Mutational analysis of a nanobody designed against the Tatumella C-lysozyme inhibitor

The target was the C-lysozyme inhibitor from Tatumella.

Target sequence: MIFRKACAVALLSATALPVVAQPLPGLSSLIDSQQGRRAFSQLIAGQHLPGWIKKGGVETPMQEVTLNNTTYQVYYSCKPHDCAAERFALIYSPADNSMSGLWSRNDEKHNKEQLRWLNISDKFSIDGKTVLYAAISGSLANHPHDFNFSNQN

Starting nanobody sequence (both chains numbered sequentially): EVQLVESGGGLVQPGGSLTLSCAASGSTSGIREYAWYRQAPGKKRELVAGINSNGIPAYMDSVKGRFTISRDNAKNSVYLQMNSLRAEDTAVYYCAASLTDSMFSESDFRYWGQGTLVTVSS

Backbone model:
């Protein structure tokens, strides 16, 4: 007579698999998505932006900011081989598929920066420009919690 | 008075992996950004990956998903894990450090290692 007593309190340990944080998307992932491609095409129409912005540059992961209780996604890239010369930032609202952007060009020889603002509405103007330039300058990446703004009376 | 020493370069077959290491010594407490640059023969030096003081990485498009930059501030070290290597990854790889938060502007990197050669060849 074979005796086998497994103490069969079958614990379904839900072994929590280690949660591997998925890499946050970059600008190129947004532009390649169906919704993002449409919004981006509208954003850049007639703007004569350099091709590297569309093809992809040196990118950071997406960051979130909250402006007046609305969450926005902020994307950054810079020109391949010459990140100091040209930088691009984009704010995306998934809620209404809207985009605003900023293209920066630095003339290092003359210490000048030229900015081209893309699709900045009046109600977005100060907060949106502040966030976009913080992305361009590195302030957003270095201080990711400092750019959540609300208007309170 | 920061010194950077790279290691981990070598010969590897296409599809292979390497880990580059960079050890910083000297007055390291002021370092804000680390980066890996590379230079292939006849080409301009290019940013491969950077990492800021908060650990936020940046990658050039051709290495995203294949390379991972990390830093260990307790060891004053930065690493580049390179997977799925291709012939076009062949270059001398340089570790660089900056005392400023410039989003990896090359002119702000004051300290540079001597470089380590990575050759991807069958």
């Amino acid at each position: 007579m074979i005796f086998r007593k497994a103490c069969a309190v079958a614990l379904l340990s839900a072994t929590a698999l280690p949660v591997v944080a998925q890499p946050l998307p970059g600008l190129s992932s947004l532009i390649d998505s169906q919704q993002g491609r449409r919004a981006f095409s509208q954003l850049i129409a007639g703007q004569h932006l350099p091709g590297w912005i569309k093809k992809g540059g040196v990118e950071t992961p997406m960051q979130e900011v909250t402006l007046n209780n609305t969450t926005y996604q902020v994307y950054y890239s810079c020109k391949p081989h010459d990140c100091a010369a040209e930088r691009f930032a984009l704010i995306y609202s998934p809620a209404d598929n809207s985009m605003s952007g900023l293209w920066s060009r630095n003339d290092e020889k003359h210490n000048k920066e030229q900015l081209r603002w893309l699709n900045i509405s009046d109600k977005f103007s100060i907060d949106g420009k502040t966030v976009l330039y913080a992305a361009i300058s590195g302030s957003l990446a270095n201080h990711p919690h400092d750019f959540n703004f609300s208007n309170q009376n | 008075e920061v010194q950077l020493v790279e290691s981990g370069g070598g010969l590897v077959q296409p599809g292979g992996s390497l880990t580059l290491s960079c050890a910083a010594s000297g007055s390291t407490s002021g370092i804000r950004e680390y980066a890996w640059y590379r230079q292939a023969p006849g080409k301009k030096r290019e940013l491969v990956a950077g990492i800021n003081s908060n650990g936020i990485p940046a990658y050039m498009d051709s290495v995203k998903g294949r390379f991972t930059i990390s830093r260990d501030n307790a060891k004053n070290s930065v690493y580049l894990q390179m997977n799925s290597l291709r012939a076009e990854d062949t270059a001398v790889y340089y570790c660089a450090a900056s005392l400023t938060d410039s989003m990896f502007s090359e002119s702000d990197f004051r300290y540079w290692g001597q470089g380590t050669l990575v050759t991807v060849s069958s």

All structures and changes in binding were computational predictions, and none was checked by measurement.

1. With the starting nanobody as the baseline, the first variant had aspartate in place of Asn52, a CDR2 residue that hydrogen-bonded to target Asn142. With this mutation, binding was predicted to be poorer, and the baseline was kept. No reliable bound structure was obtained, but because the two side chains are similar in shape, the added negative charge was the likely cause.

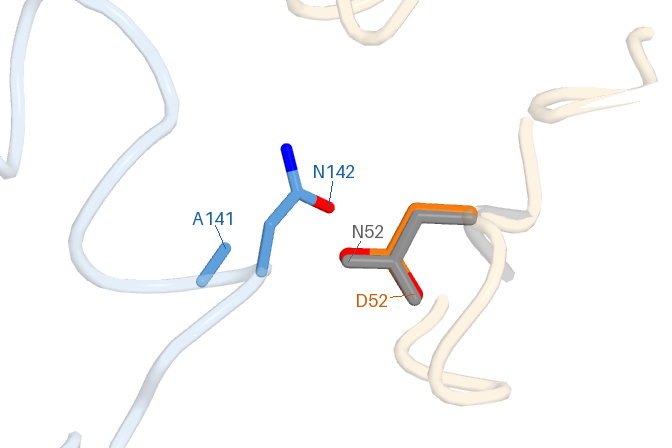
Aspartate in place of Asn52, overlaid on the baseline pose, with the old side chain in gray, the new one in orange and target Ala141 and Asn142 in blue. Only one of the repeated predictions is pictured each time, with dashes for its possible hydrogen bonds; the text follows the consensus of the predictions, so the two can differ.

2. Arginine was put in place of Tyr59 in CDR2, whose backbone hydrogen-bonded to that of target Glu59. The variant was predicted to bind less tightly than the baseline and was dropped. Its position on the target was uncertain. Arginine can form the same backbone bond, so that contact did not explain the loss; the aromatic ring may have helped support this segment.

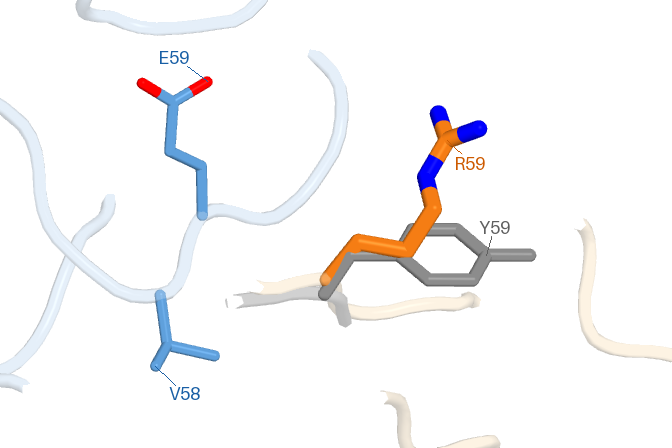
Arginine in place of Tyr59, with target Val58 and Glu59.

3. This variant combined glutamate in place of Asn54 with isoleucine in place of Tyr59, both in CDR2. Asn54 had hydrogen-bonded to the backbone of target Ala141 and Asn142, and Tyr59 had paired its backbone with that of target Glu59. Modelling indicated impaired binding, and neither mutation was retained. No dependable complex emerged, and the two effects could not be separated. Glutamate cannot donate a side-chain hydrogen bond as asparagine can, but loss of the tyrosine ring may also have mattered.

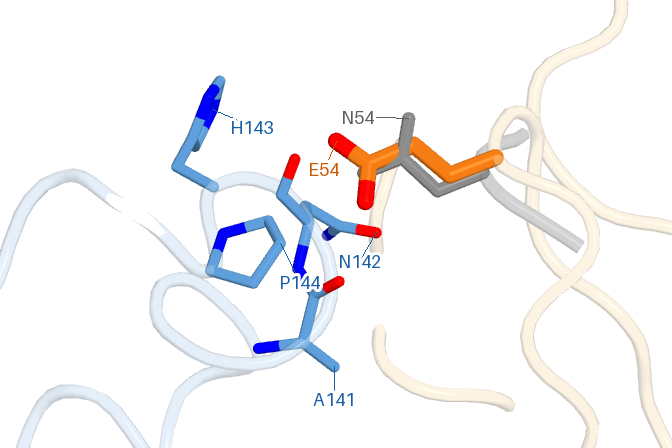
Glutamate in place of Asn54, overlaid on the baseline pose, with target Ala141, Asn142, His143 and Pro144.

4. Glycine was introduced in place of Ser107, a CDR3 residue with no persistent target contact. The variant was computed to bind about as well as the baseline, which stayed unchanged. Although the bound arrangement was uncertain, the result suggested that this serine side chain contributed little.

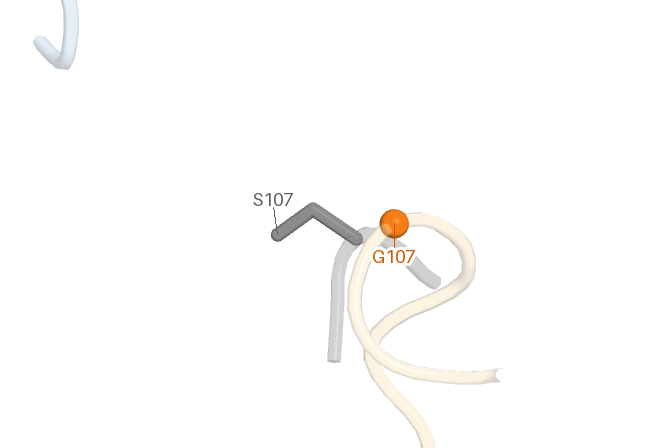
Glycine in place of Ser107, with no target residue near enough to be drawn.

5. Isoleucine was put in place of Glu33 in CDR1, which also made no lasting contact with the target. The mutation compromised predicted affinity and was discarded. The variant could not be placed reliably, and the contacts offered no explanation. An indirect effect on the nanobody's loops was possible.

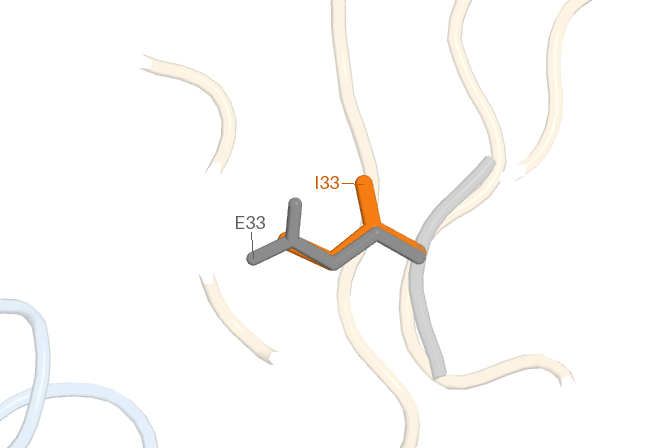
Isoleucine in place of Glu33, overlaid on the baseline pose, with no target residue close enough to show.

6. This variant had lysine in place of Ile56, a CDR2 residue that grazed target Pro61 and Ala141. Binding was expected to be poorer with this mutation, and the baseline stood. The new contacts could not be established, but a charged amine was probably a poor match for these nonpolar neighbours.

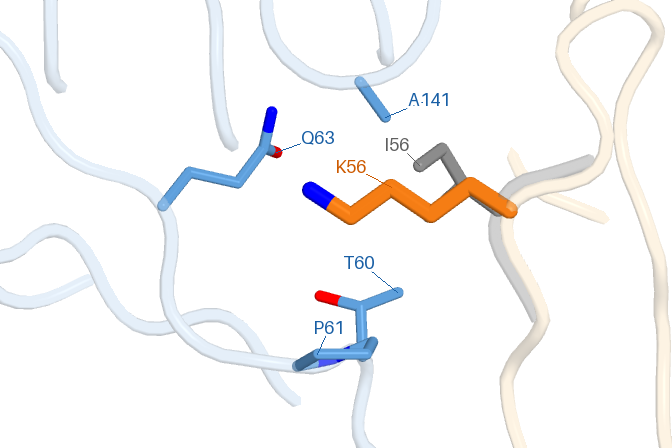
Lysine in place of Ile56, overlaid on the baseline pose, with target Thr60, Pro61, Gln63 and Ala141.

7. Arginine was introduced in place of Ser102 in CDR3, whose backbone hydrogen-bonded to target Arg87. The variant was predicted to bind far more tightly and became the new baseline. Arg102 kept the backbone bond, while binder Ser105 now rested against target Ala84 and hydrogen-bonded to target Arg87. Because the added contacts came from another residue, arginine may have acted by settling CDR3 into a shape that better fitted the target.

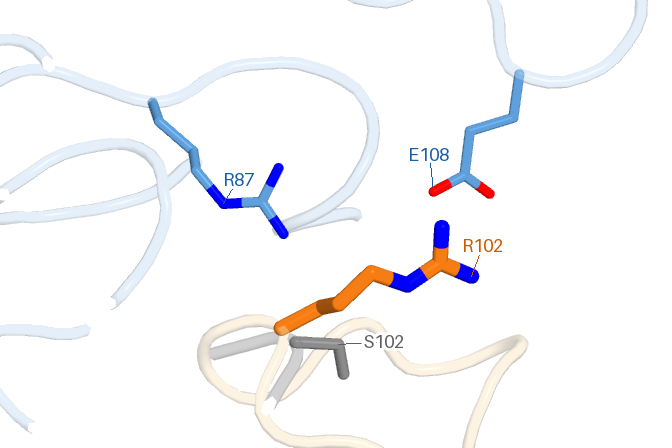
Arginine in place of Ser102, with target Arg87 and Glu108.

8. On the Arg102 baseline, serine was put in place of Glu106, a CDR3 residue in only marginal contact with target His81. Modelling indicated severely impaired binding, and the mutation was dropped. Ser106 had no stable target contact, and the hydrogen bond between binder Ser105 and target Arg87 disappeared. Glu106 therefore seemed to matter mainly by positioning the adjacent part of the loop.

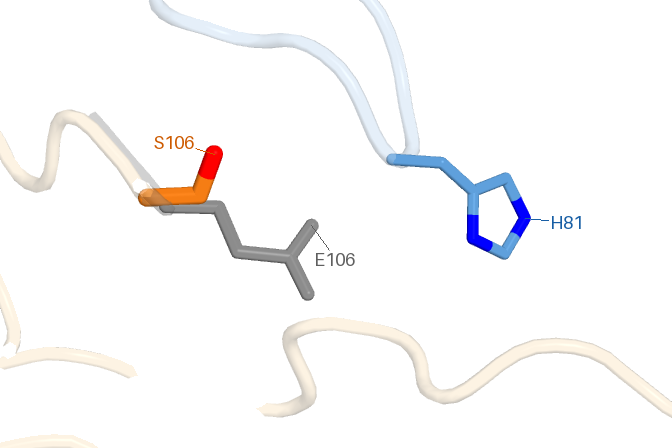
Serine in place of Glu106, with target His81.

9. This variant had aspartate in place of Ser105, the CDR3 residue that lay against target Ala84 and hydrogen-bonded to target Arg87. It was computed to bind worse and did not replace the baseline. Asp105 still touched Ala84, but lost the bond to Arg87 and sat close to the negative charge of target Glu108. The lost bond and the repulsion probably outweighed a hydrogen bond gained between binder framework residue Glu46 and target His81.

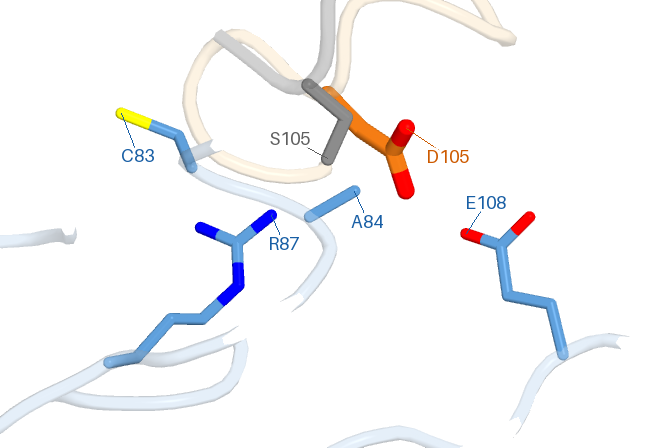
Aspartate in place of Ser105, with target Cys83, Ala84, Arg87 and Glu108.

10. Glycine was put in place of Asp101, a CDR3 residue that leaned against target Asn142. The mutation greatly compromised predicted affinity and was not kept. No trustworthy bound structure was available. Removing the side chain may have both eliminated that contact and loosened the loop leading into binder Arg102 and Met103.

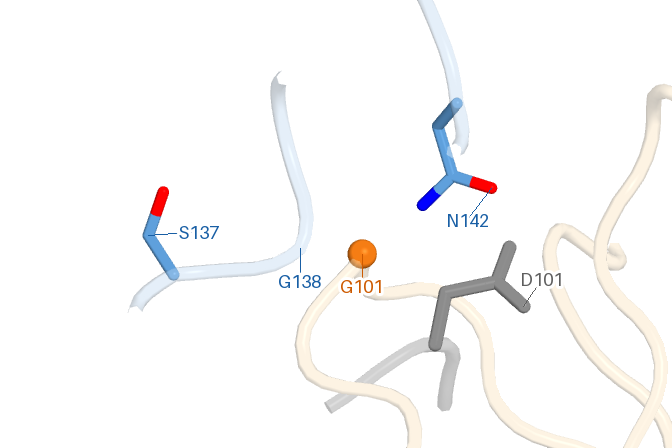
Glycine in place of Asp101, with target Ser137, Gly138 and Asn142.

11. Serine in place of Arg102 was combined with aspartate in place of Ser105. Both outgoing residues had hydrogen-bonded to target Arg87, Arg102 through its backbone, and Ser105 had also touched target Ala84. With these mutations, binding was predicted to be far poorer, so the baseline was retained. The variant's contacts were unresolved, but the outcome was consistent with undoing the gain of variant 7 while adding the penalty of variant 9.

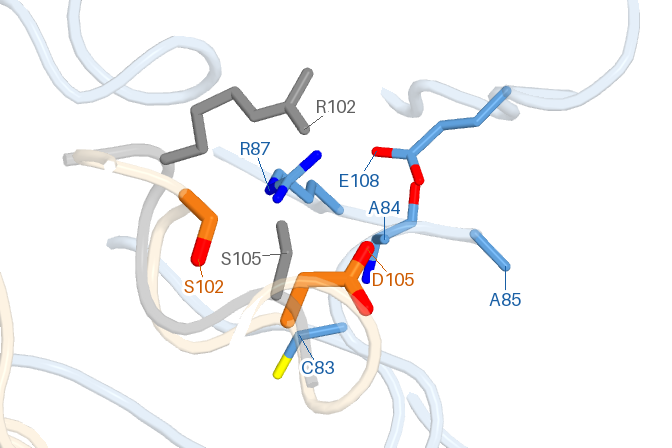
Aspartate in place of Ser105 and serine in place of Arg102, overlaid on the baseline pose, with target Cys83, Ala84, Ala85, Arg87 and Glu108.

12. This variant carried glycine in place of Asp101, which had touched target Asn142, and aspartate in place of Ser105, which had engaged target Ala84 and Arg87. It was expected to bind far less tightly than the baseline and was discarded. Its bound geometry remained undetermined. Each mutation had been unfavorable alone, and variant 10 suggested that the glycine was enough for a large loss.

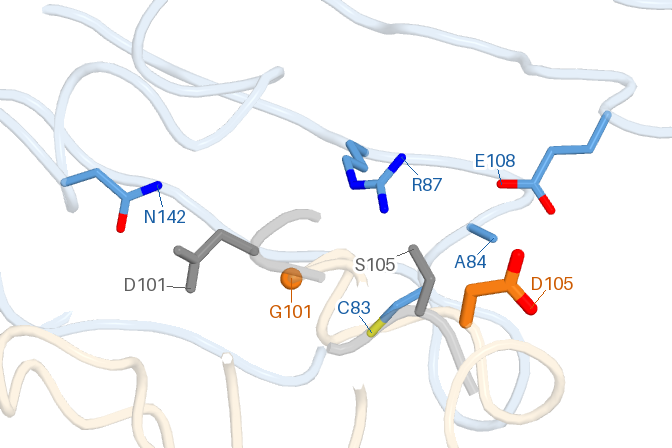
Aspartate in place of Ser105 and glycine in place of Asp101, overlaid on the baseline pose, with target Cys83, Ala84, Arg87, Glu108 and Asn142.

13. Arginine in place of Pro57 was paired with glutamate in place of Ser105. Pro57, in CDR2, had rested on target Pro61, while Ser105 had contacted target Ala84 and Arg87. The calculation indicated strongly impaired binding, and neither mutation was carried forward. No reliable complex was obtained, and neither mutation was examined alone. Disruption of the nonpolar contact between the prolines, an acid near target Glu108, or both could have been responsible.

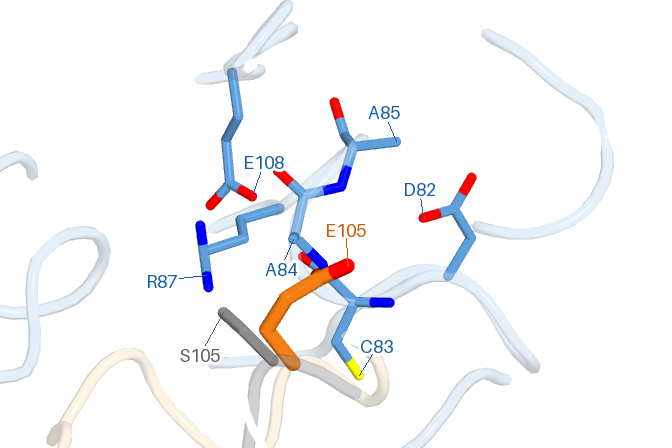
Glutamate in place of Ser105, overlaid on the baseline pose, with target Asp82, Cys83, Ala84, Ala85, Arg87 and Glu108.

14. Lysine was introduced in place of Ser105, which had touched target Ala84 and hydrogen-bonded to target Arg87. The variant was computed to bind far worse and was dropped. Its placement was uncertain, but the long, positive side chain may have been crowded or repelled by Arg87. Both charges had now fared worse than serine as single mutations, suggesting that this site near target Arg87 and Glu108 suited a small, neutral residue.

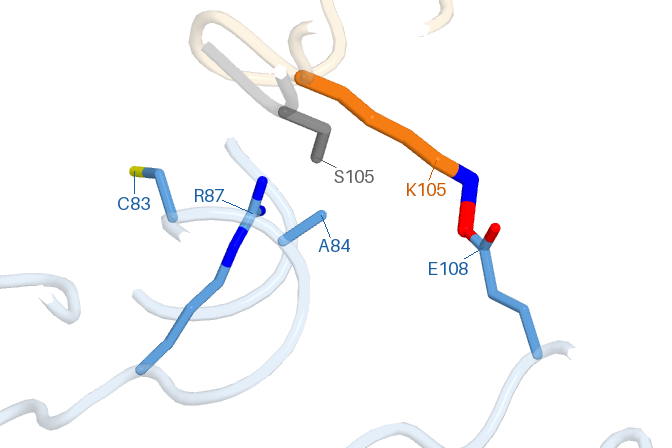
Lysine in place of Ser105, with target Cys83, Ala84, Arg87 and Glu108.

15. Leucine in place of Asn52 was combined with aspartate in place of Ser105. Asn52 had hydrogen-bonded to target Asn142, and Ser105 had contacted target Ala84 and Arg87. The pair greatly boosted predicted affinity, and both mutations entered the baseline. Leu52 lay against target Ala141, while binder Asn54 lost its bond to the backbone of target Asn142. Asp105 touched target Ala84 without bonding to Arg87, and the close approach to target Glu108 seen in variant 9 was not evident. Because that variant differed from this one only at position 52, the gain could be attributed to leucine, at least alongside Asp105. Nonpolar contact with Ala141 was probably worth more than the hydrogen bonds given up.

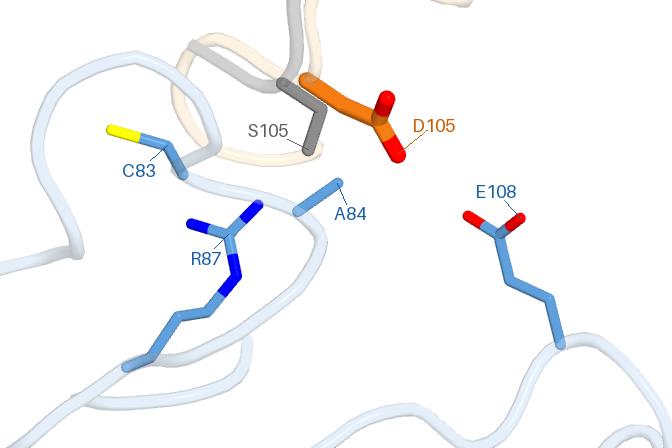
Aspartate in place of Ser105, with target Cys83, Ala84, Arg87 and Glu108.

Variant 15, carrying Leu52, Arg102 and Asp105, was the best design overall. It was predicted to bind far better than the starting nanobody, and its interface was modelled with confidence.

Final nanobody sequence: EVQLVESGGGLVQPGGSLTLSCAASGSTSGIREYAWYRQAPGKKRELVAGILSNGIPAYMDSVKGRFTISRDNAKNSVYLQMNSLRAEDTAVYYCAASLTDRMFDESDFRYWGQGTLVTVSS

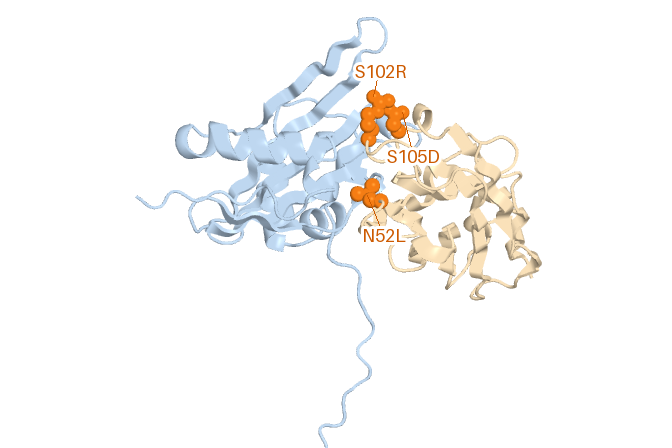
The whole final complex, with the target in pale blue, the nanobody in pale orange and the side chains that differ from the start as orange spheres.

The predictions favored a binder that covered target Ala141 and its surroundings with nonpolar side chains. Binder Leu52, Ile56 and Met103 all met Ala141, Met103 also reached target Tyr76 and Gly138, and binder Pro57 lay on target Pro61. Polar recognition relied largely on the main chain: binder Tyr59 and Asp61 paired their backbones with those of target Glu59 and Gly57, respectively, binder Asn54 bonded to the backbone of target Ala141, and the backbones of binder Arg102 and Met103 engaged target Arg87. In the framework, Glu46 touched target His81, Leu47 touched target Val58, and Lys64 formed a salt bridge with target Glu59. The framework positions and Met103 were never varied, so their roles rested on the modelled structure alone.

In CDR3, the predictions favored arginine at 102 and the retention of Asp101 and Glu106. At 105, serine outperformed aspartate and lysine in single comparisons; aspartate was tolerated in the best design, but serine was never examined together with Leu52. The predictions argued against aspartate at 52 or lysine at 56 beside the nonpolar patch, against lysine at 105, and against trimming Asp101 to glycine or Glu106 to serine. They also favored keeping binder Glu33 and Tyr59, whose side chains appeared to matter despite having no evident hold on the target.